Changing a nanobody against a HigA2-like protein

The target was a HigA2-like helix-turn-helix domain-containing protein from Pseudomonadota.

Target sequence: MIEIEEGSKNVYADLGMADAGDMILKAQLVTKIGELIERRKWSKPQVADALDIPQSELSHILCGHFRSMSKAKMLDYLTKLEET

Starting nanobody, numbered sequentially along the chain: DVQLVESGGGLVQPGGSLRLSCAASGDIRLISQRGWYRQAPGKQRELVATIGMFDDTNYADSVKGRFTISRDNAKNTVYLQMNSLRPEDTAVYYCNALKLNAEVGYIDYWGQGTLVTVSS

A model of the two together, with the target as the first chain:
Amino acid sequence: MIEIEEGSKNVYADLGMADAGDMILKAQLVTKIGELIERRKWSKPQVADALDIPQSELSHILCGHFRSMSKAKMLDYLTKLEET
Amino acid sequence: DVQLVESGGGLVQPGGSLRLSCAASGDIRLISQRGWYRQAPGKQRELVATIGMFDDTNYADSVKGRFTISRDNAKNTVYLQMNSLRPEDTAVYYCNALKLNAEVGYIDYWGQGTLVTVSS
Repeated sequence: MIEIEEGSKNVYADLGMADAGDMILKAQLVTKIGELIERRKWSKPQVADALDIPQSELSHILCGHFRSMSKAKMLDYLTKLEET
Repeated sequence: DVQLVESGGGLVQPGGSLRLSCAASGDIRLISQRGWYRQAPGKQRELVATIGMFDDTNYADSVKGRFTISRDNAKNTVYLQMNSLRPEDTAVYYCNALKLNAEVGYIDYWGQGTLVTVSS
């Protein structure tokens, strides 16, 4: 992990999770989604509508509850927001 | 990289009011949620109130109608207005911030706590 700073390691791998590689990519994706929302100052309904998801699902994703989501779905969300 | 400092705790009579403050400093970007938790002696820390990045709020049932969370973005400060205080509200109150992070998903940051005592 040549680009990882001390204290920046994959916490999911430290916990012994089989899906650790997927989880760190999802963490990267959710962070990019958060950056976009913050930069564009979108409202919760605007983002939920753009993604075609319930507002409660948006809240769960932004509070770190994304393990059960596929990488493909999270990438699709990012793409939809970038196109908006 | 985020520091949180609570203030405003103290001793108050039942039925009284207090306002807690939580000032945030450091790299405060990507904070998706701010909140207040409390811990009474011998009990687990429990959620009191949250305010999200969209200003959406949530409250524990035990404080609904009595407590109000709010935010002043110019001061990077979150408040908890506590009205109609009861002895069972006695606890150390902690503020919290949840920041999105590309390496771990999110990081919780905590303040040092401020003691609220409701007693006659």

All structures and effects on binding described here were computed, and none was checked by experiment.

Step 1. Changing M to N at position 53, in the binder's CDR2, gave a far poorer predicted binder than the starting design. M53 had only grazed target G34, I37 and L62, yet the variant could not be placed reliably on the target. A short polar amide may have suited this nonpolar patch badly, although such light contacts did not explain the size of the loss.

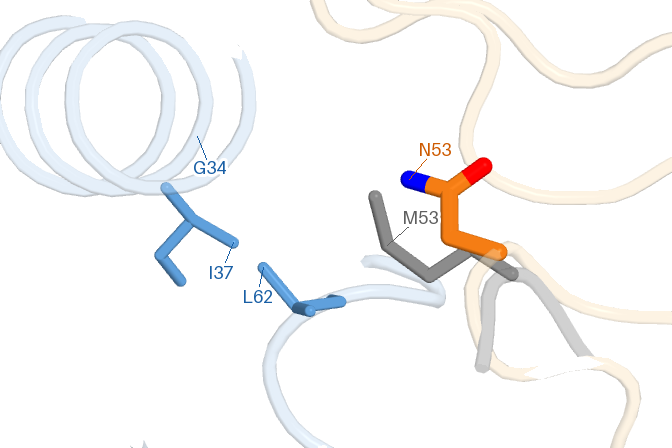
M to N at binder position 53, with the old side chain gray, the new one orange, and target G34, I37 and L62 blue. Throughout, dashed lines are the polar contacts of just the one model drawn; some don't hold up in repeat predictions, and the text doesn't count them.

Step 2. Three changes, L to G at position 30, N to H at position 101 and Y to K at position 106, brought a large predicted loss. Binder L30 had rested against target G34 and E35, with a backbone hydrogen bond to E38. Binder N101 had made a backbone hydrogen bond to target T31, and Y106 had covered target G64. The variant had no dependable binding arrangement, and no single change could be blamed.

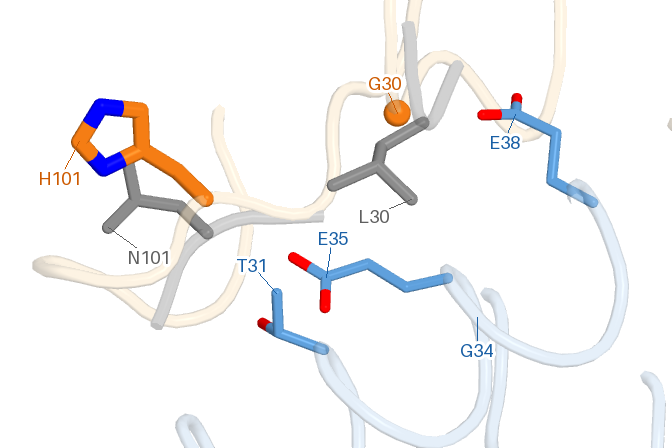
L to G at position 30 and N to H at position 101, overlaid on the earlier pose beside target T31, G34, E35 and E38.

Step 3. Combining L to Y at position 30, V to L at position 104 and Y to F at position 106 also made a much poorer predicted binder. Binder V104 had touched target V11 and formed a backbone hydrogen bond to Y12. Extra bulk there, or against the target helix at G34, may have been hard to accommodate, but the modeled complex was too uncertain to tell.

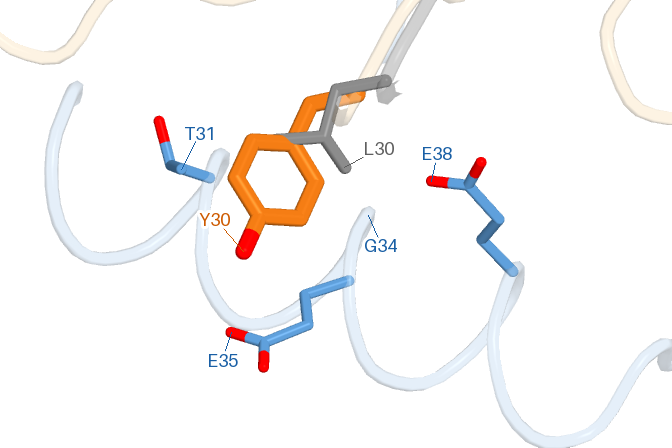
L to Y at position 30, with target T31, G34, E35 and E38.

Step 4. S to R at position 32, M to I at position 53 and D to S at position 56 together caused a large predicted loss. Binder S32 had sat against target L62 and hydrogen-bonded to its backbone, while binder D56 had formed a salt bridge with target K44. No convincing complex emerged. Arginine may have crowded the first site, and serine could not supply the charge at the second.

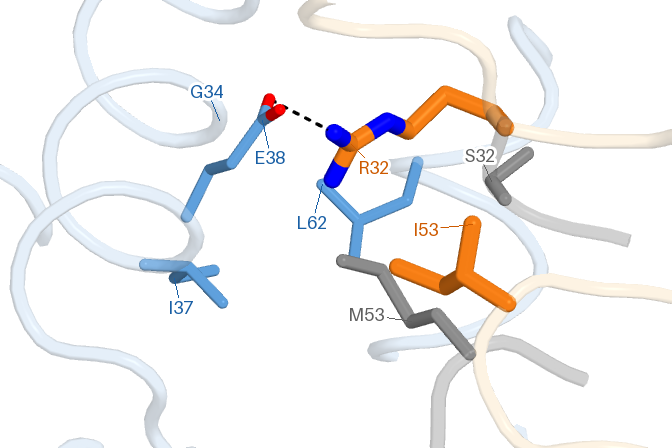
S to R at position 32 and M to I at position 53, near target G34, I37, E38 and L62.

Step 5. With F to I at position 54, D to S at position 56 and L to M at position 100, the nanobody was a far poorer predicted binder. Its F54 ring had nestled among target I37, S43, K44, L58 and L62, and its L100 had also met L62. The new contacts could not be established. Giving up both the ring and the neighboring salt bridge plausibly loosened CDR2's hold.

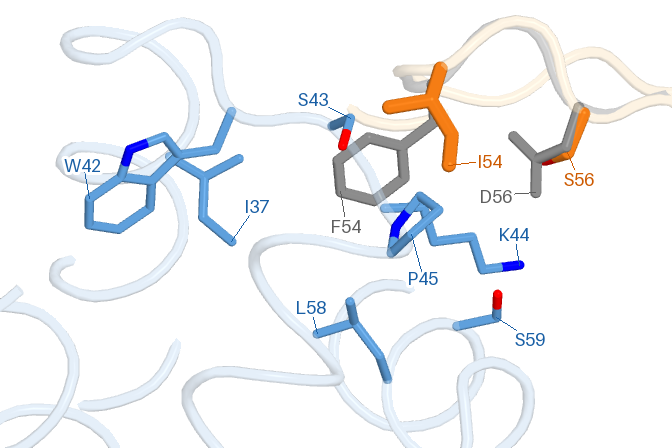
F to I at position 54 and D to S at position 56, overlaid on the earlier pose near target I37, S43, K44 and L58.

Step 6. On its own, L to E at position 30 produced a large predicted loss. The leucine's contacts with target G34, E35 and E38 gave way to a model with no trustworthy placement. A likely reason was that a negative charge had replaced a nonpolar side chain beside two target glutamates. The starting design remained the current lead.

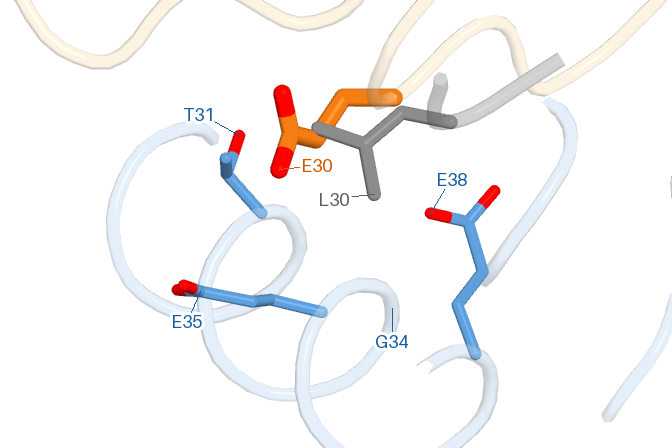
L to E at position 30, beside target T31, G34, E35 and E38.

Step 7. Changing Y to L at position 106, in CDR3, yielded a better predicted binder, which became the current lead. The tyrosine had lain against target G64, whereas the leucine met target C63. Binder L100 also exchanged its contact with target L62 for one with target V30. The smaller side chain may have let CDR3 settle more comfortably onto this nonpolar surface.

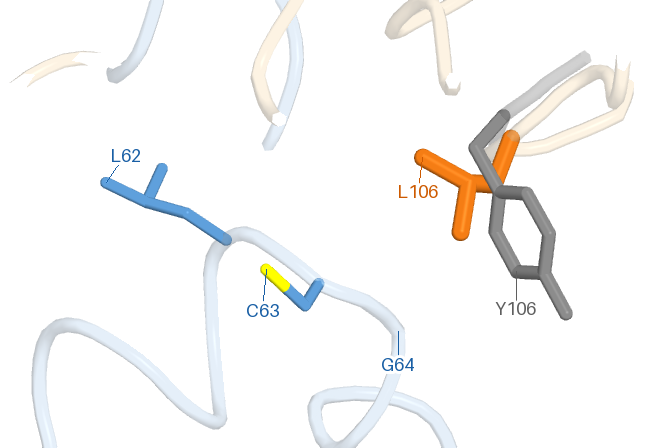
Y to L at position 106, with target L62, C63 and G64.

Step 8. L to P at position 30, F to L at position 54 and N to Y at position 101 led to a large predicted loss against the new lead. Binder positions 30 and 101 had made backbone hydrogen bonds to target E38 and T31, and F54 had occupied the patch around target I37 and L58. Proline restricts the backbone and leucine offers less surface than phenylalanine, but without a reliable complex these remained only possible causes.

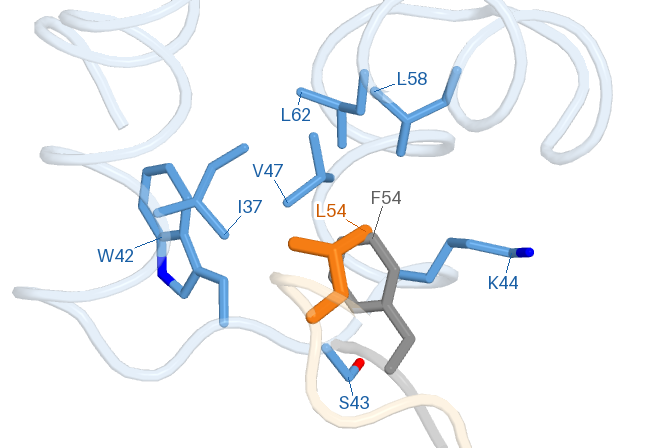
F to L at position 54, among target I37, K44, V47, L58 and L62.

Step 9. Pairing L to D at position 30 with L to V at position 100 gave a much poorer predicted binder. Its position on the target was unresolved. Aspartate near target E35 and E38 may have met the repulsion suspected in step 6. Valine may also have fallen short of target V30, which binder L100 had reached.

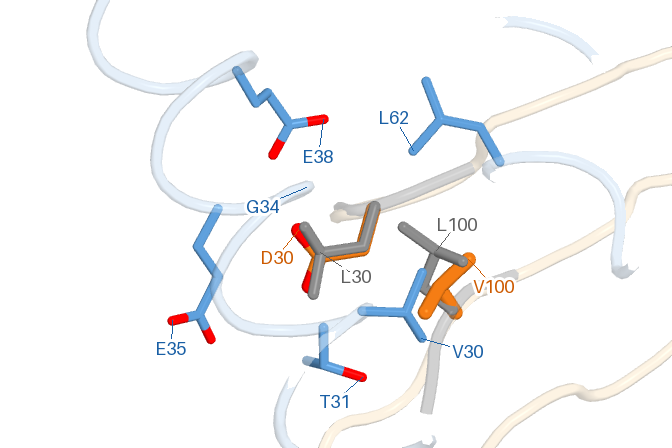
L to D at position 30 and L to V at position 100, overlaid on the earlier pose near target V30, E35, E38 and L62.

Step 10. L to V at position 30, S to T at position 32 and A to E at position 102 delivered a predicted gain, and all three joined L106 in the current lead. Binder V30 and T32 preserved their predecessors' contacts. Binder E102, like the alanine, lay against target Q28 and T31 with a backbone hydrogen bond to T31. Binder L100 newly touched T31, suggesting a subtly closer fit that could not be credited to any one change.

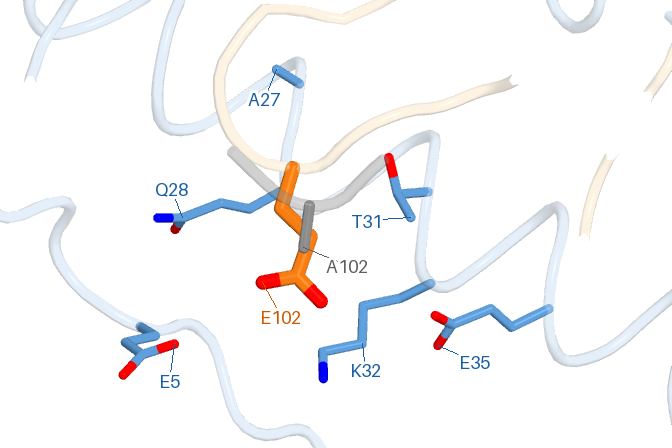
A to E at position 102, with target A27, Q28, T31 and K32.

Step 11. The variant with V to L at position 30, M to R at position 53 and V to T at position 104 was a poorer predicted binder. Position 30 kept its contacts, and binder R53 leaned on target E38 as M53 had in the current lead. Binder T104, however, left target V11 and Y12 for a backbone hydrogen bond to target R67. Binder D56 also lost its salt bridge to target K44, and binder L98 its contact with target C63. These scattered disruptions probably outweighed the new bond.

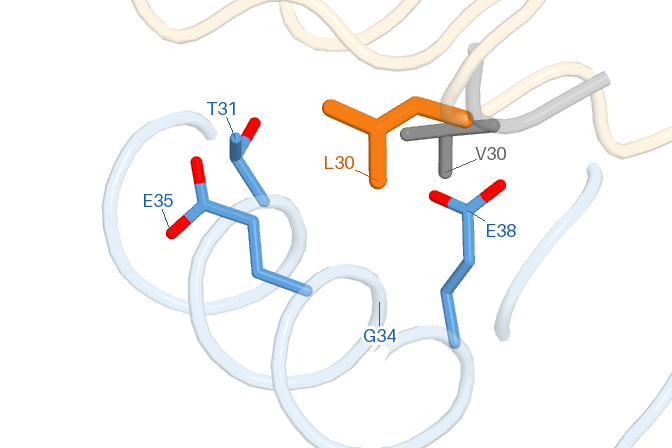
V to L at position 30, near target T31, G34, E35 and E38.

Step 12. Changing R to K at position 29, M to Y at position 53 and E to L at position 102 resulted in a large predicted loss. Binder R29 had only brushed target E38, M53 had rested on that same residue, and E102 had met target Q28 and T31. The variant found no credible fit. Tyrosine may have been too bulky at position 53, though its effect was not isolated.

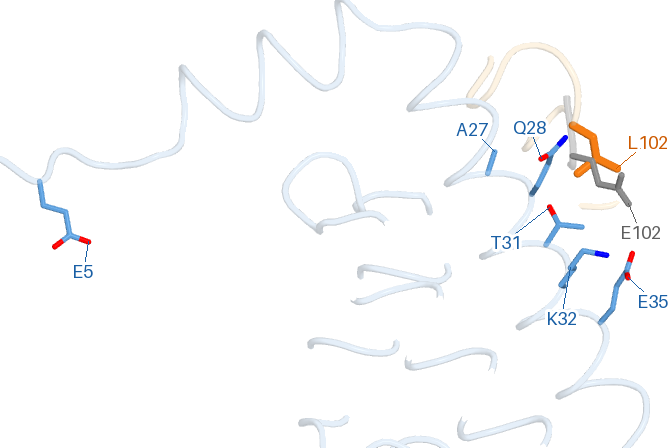
E to L at position 102, beside target A27, Q28, T31 and K32.

Step 13. The single change F to G at position 54 made a far poorer predicted binder. Glycine removed the whole side chain that had sat among target I37, L58 and L62, and no well-defined complex remained. This suggested that the ring was a hydrophobic anchor, although added loop flexibility could also have contributed.

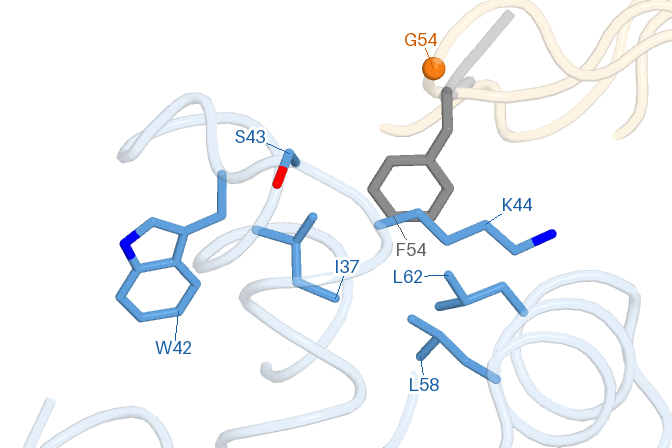
F to G at position 54, overlaid on the earlier pose among target I37, K44, L58 and L62.

Step 14. E to D at position 102 and L to K at position 106 together gave a predicted gain, and both entered the current lead. Binder D102 retained the contacts with target Q28 and T31. Binder L106 had by then touched both target C63 and G64, whereas K106 touched only G64, so the contacts did not explain the gain. Lysine's acceptance here suggested that the loss in step 2 arose from the accompanying changes or the different background.

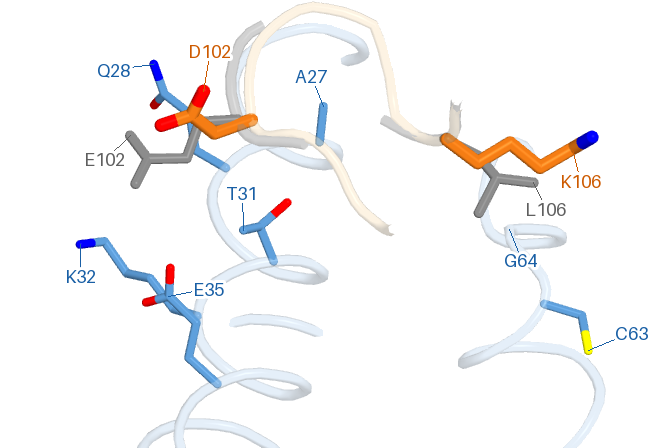
E to D at position 102 and L to K at position 106, with target Q28, T31, C63 and G64.

Step 15. N to S at position 101 and D to A at position 102 left predicted binding about the same, and the current lead was kept. Both positions maintained their backbone hydrogen bonds to target T31, and binder A102 still lay against target Q28 and T31. This stretch of CDR3 seemed to rely more on its backbone than on these particular side chains.

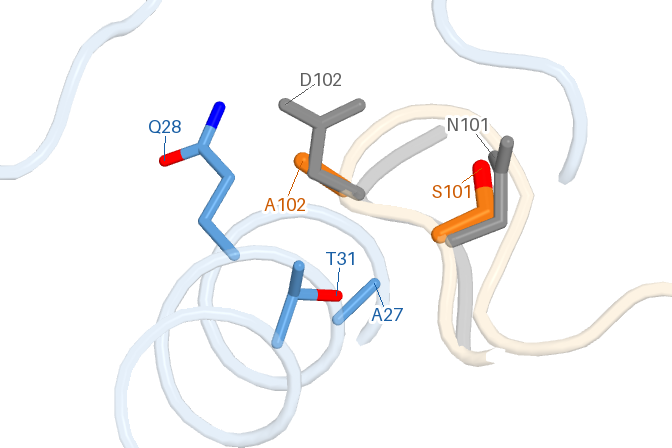
N to S at position 101 and D to A at position 102, near target A27, Q28 and T31.

Step 16. Made alone, F to L at position 54 was a predicted loss. Leucine still reached target I37, K44, V47, L58 and L62, but no longer S43. Binder M53 and D56 gained packing against target L62 and K44 respectively, while binder L100 lost the contact with L62 that it had regained in the current lead. Leucine apparently filled the site better than glycine had, but less fully than the aromatic ring.

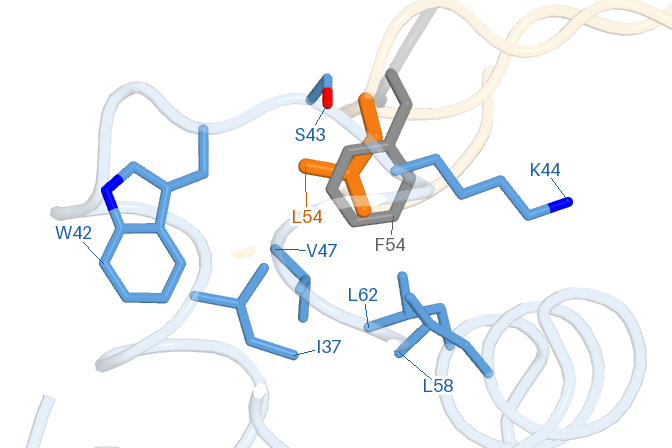
F to L at position 54, with target I37, S43, K44, V47, L58 and L62.

The best design overall was the lead from step 14, a far better predicted binder than the start, with a confidently modeled interface. It carried L to V at position 30, S to T at position 32, A to D at position 102 and Y to K at position 106.

Final sequence: DVQLVESGGGLVQPGGSLRLSCAASGDIRVITQRGWYRQAPGKQRELVATIGMFDDTNYADSVKGRFTISRDNAKNTVYLQMNSLRPEDTAVYYCNALKLNDEVGKIDYWGQGTLVTVSS

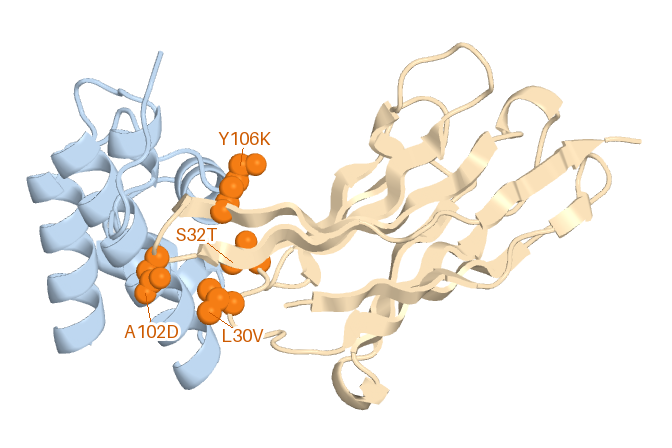
The final complex, with the target pale blue, the binder pale orange and the side chains that differ from the start as orange spheres.

Against this target, the predictions favored a CDR2 anchored by phenylalanine at position 54, set among target I37, V47, L58 and L62. Beside it, they favored keeping M53 and the acidic D56, which paired with target K44, although D56 was never changed alone. In CDR1, they preferred valine or leucine at position 30 against the target helix, and a small hydroxyl side chain at position 32 to bond with the backbone of target L62.

In CDR3, the favored designs kept nonpolar L98, L100 and V104 against target C63, V30 and V11 respectively, along with backbone hydrogen bonds to target T31 and Y12. There was more freedom at binder position 101 (N or S), position 102 (A, E or D) and position 106 (L or K). The clearest things to avoid, each a predicted loss on its own, were an acidic side chain at position 30, asparagine at position 53 and a smaller replacement for the ring at position 54.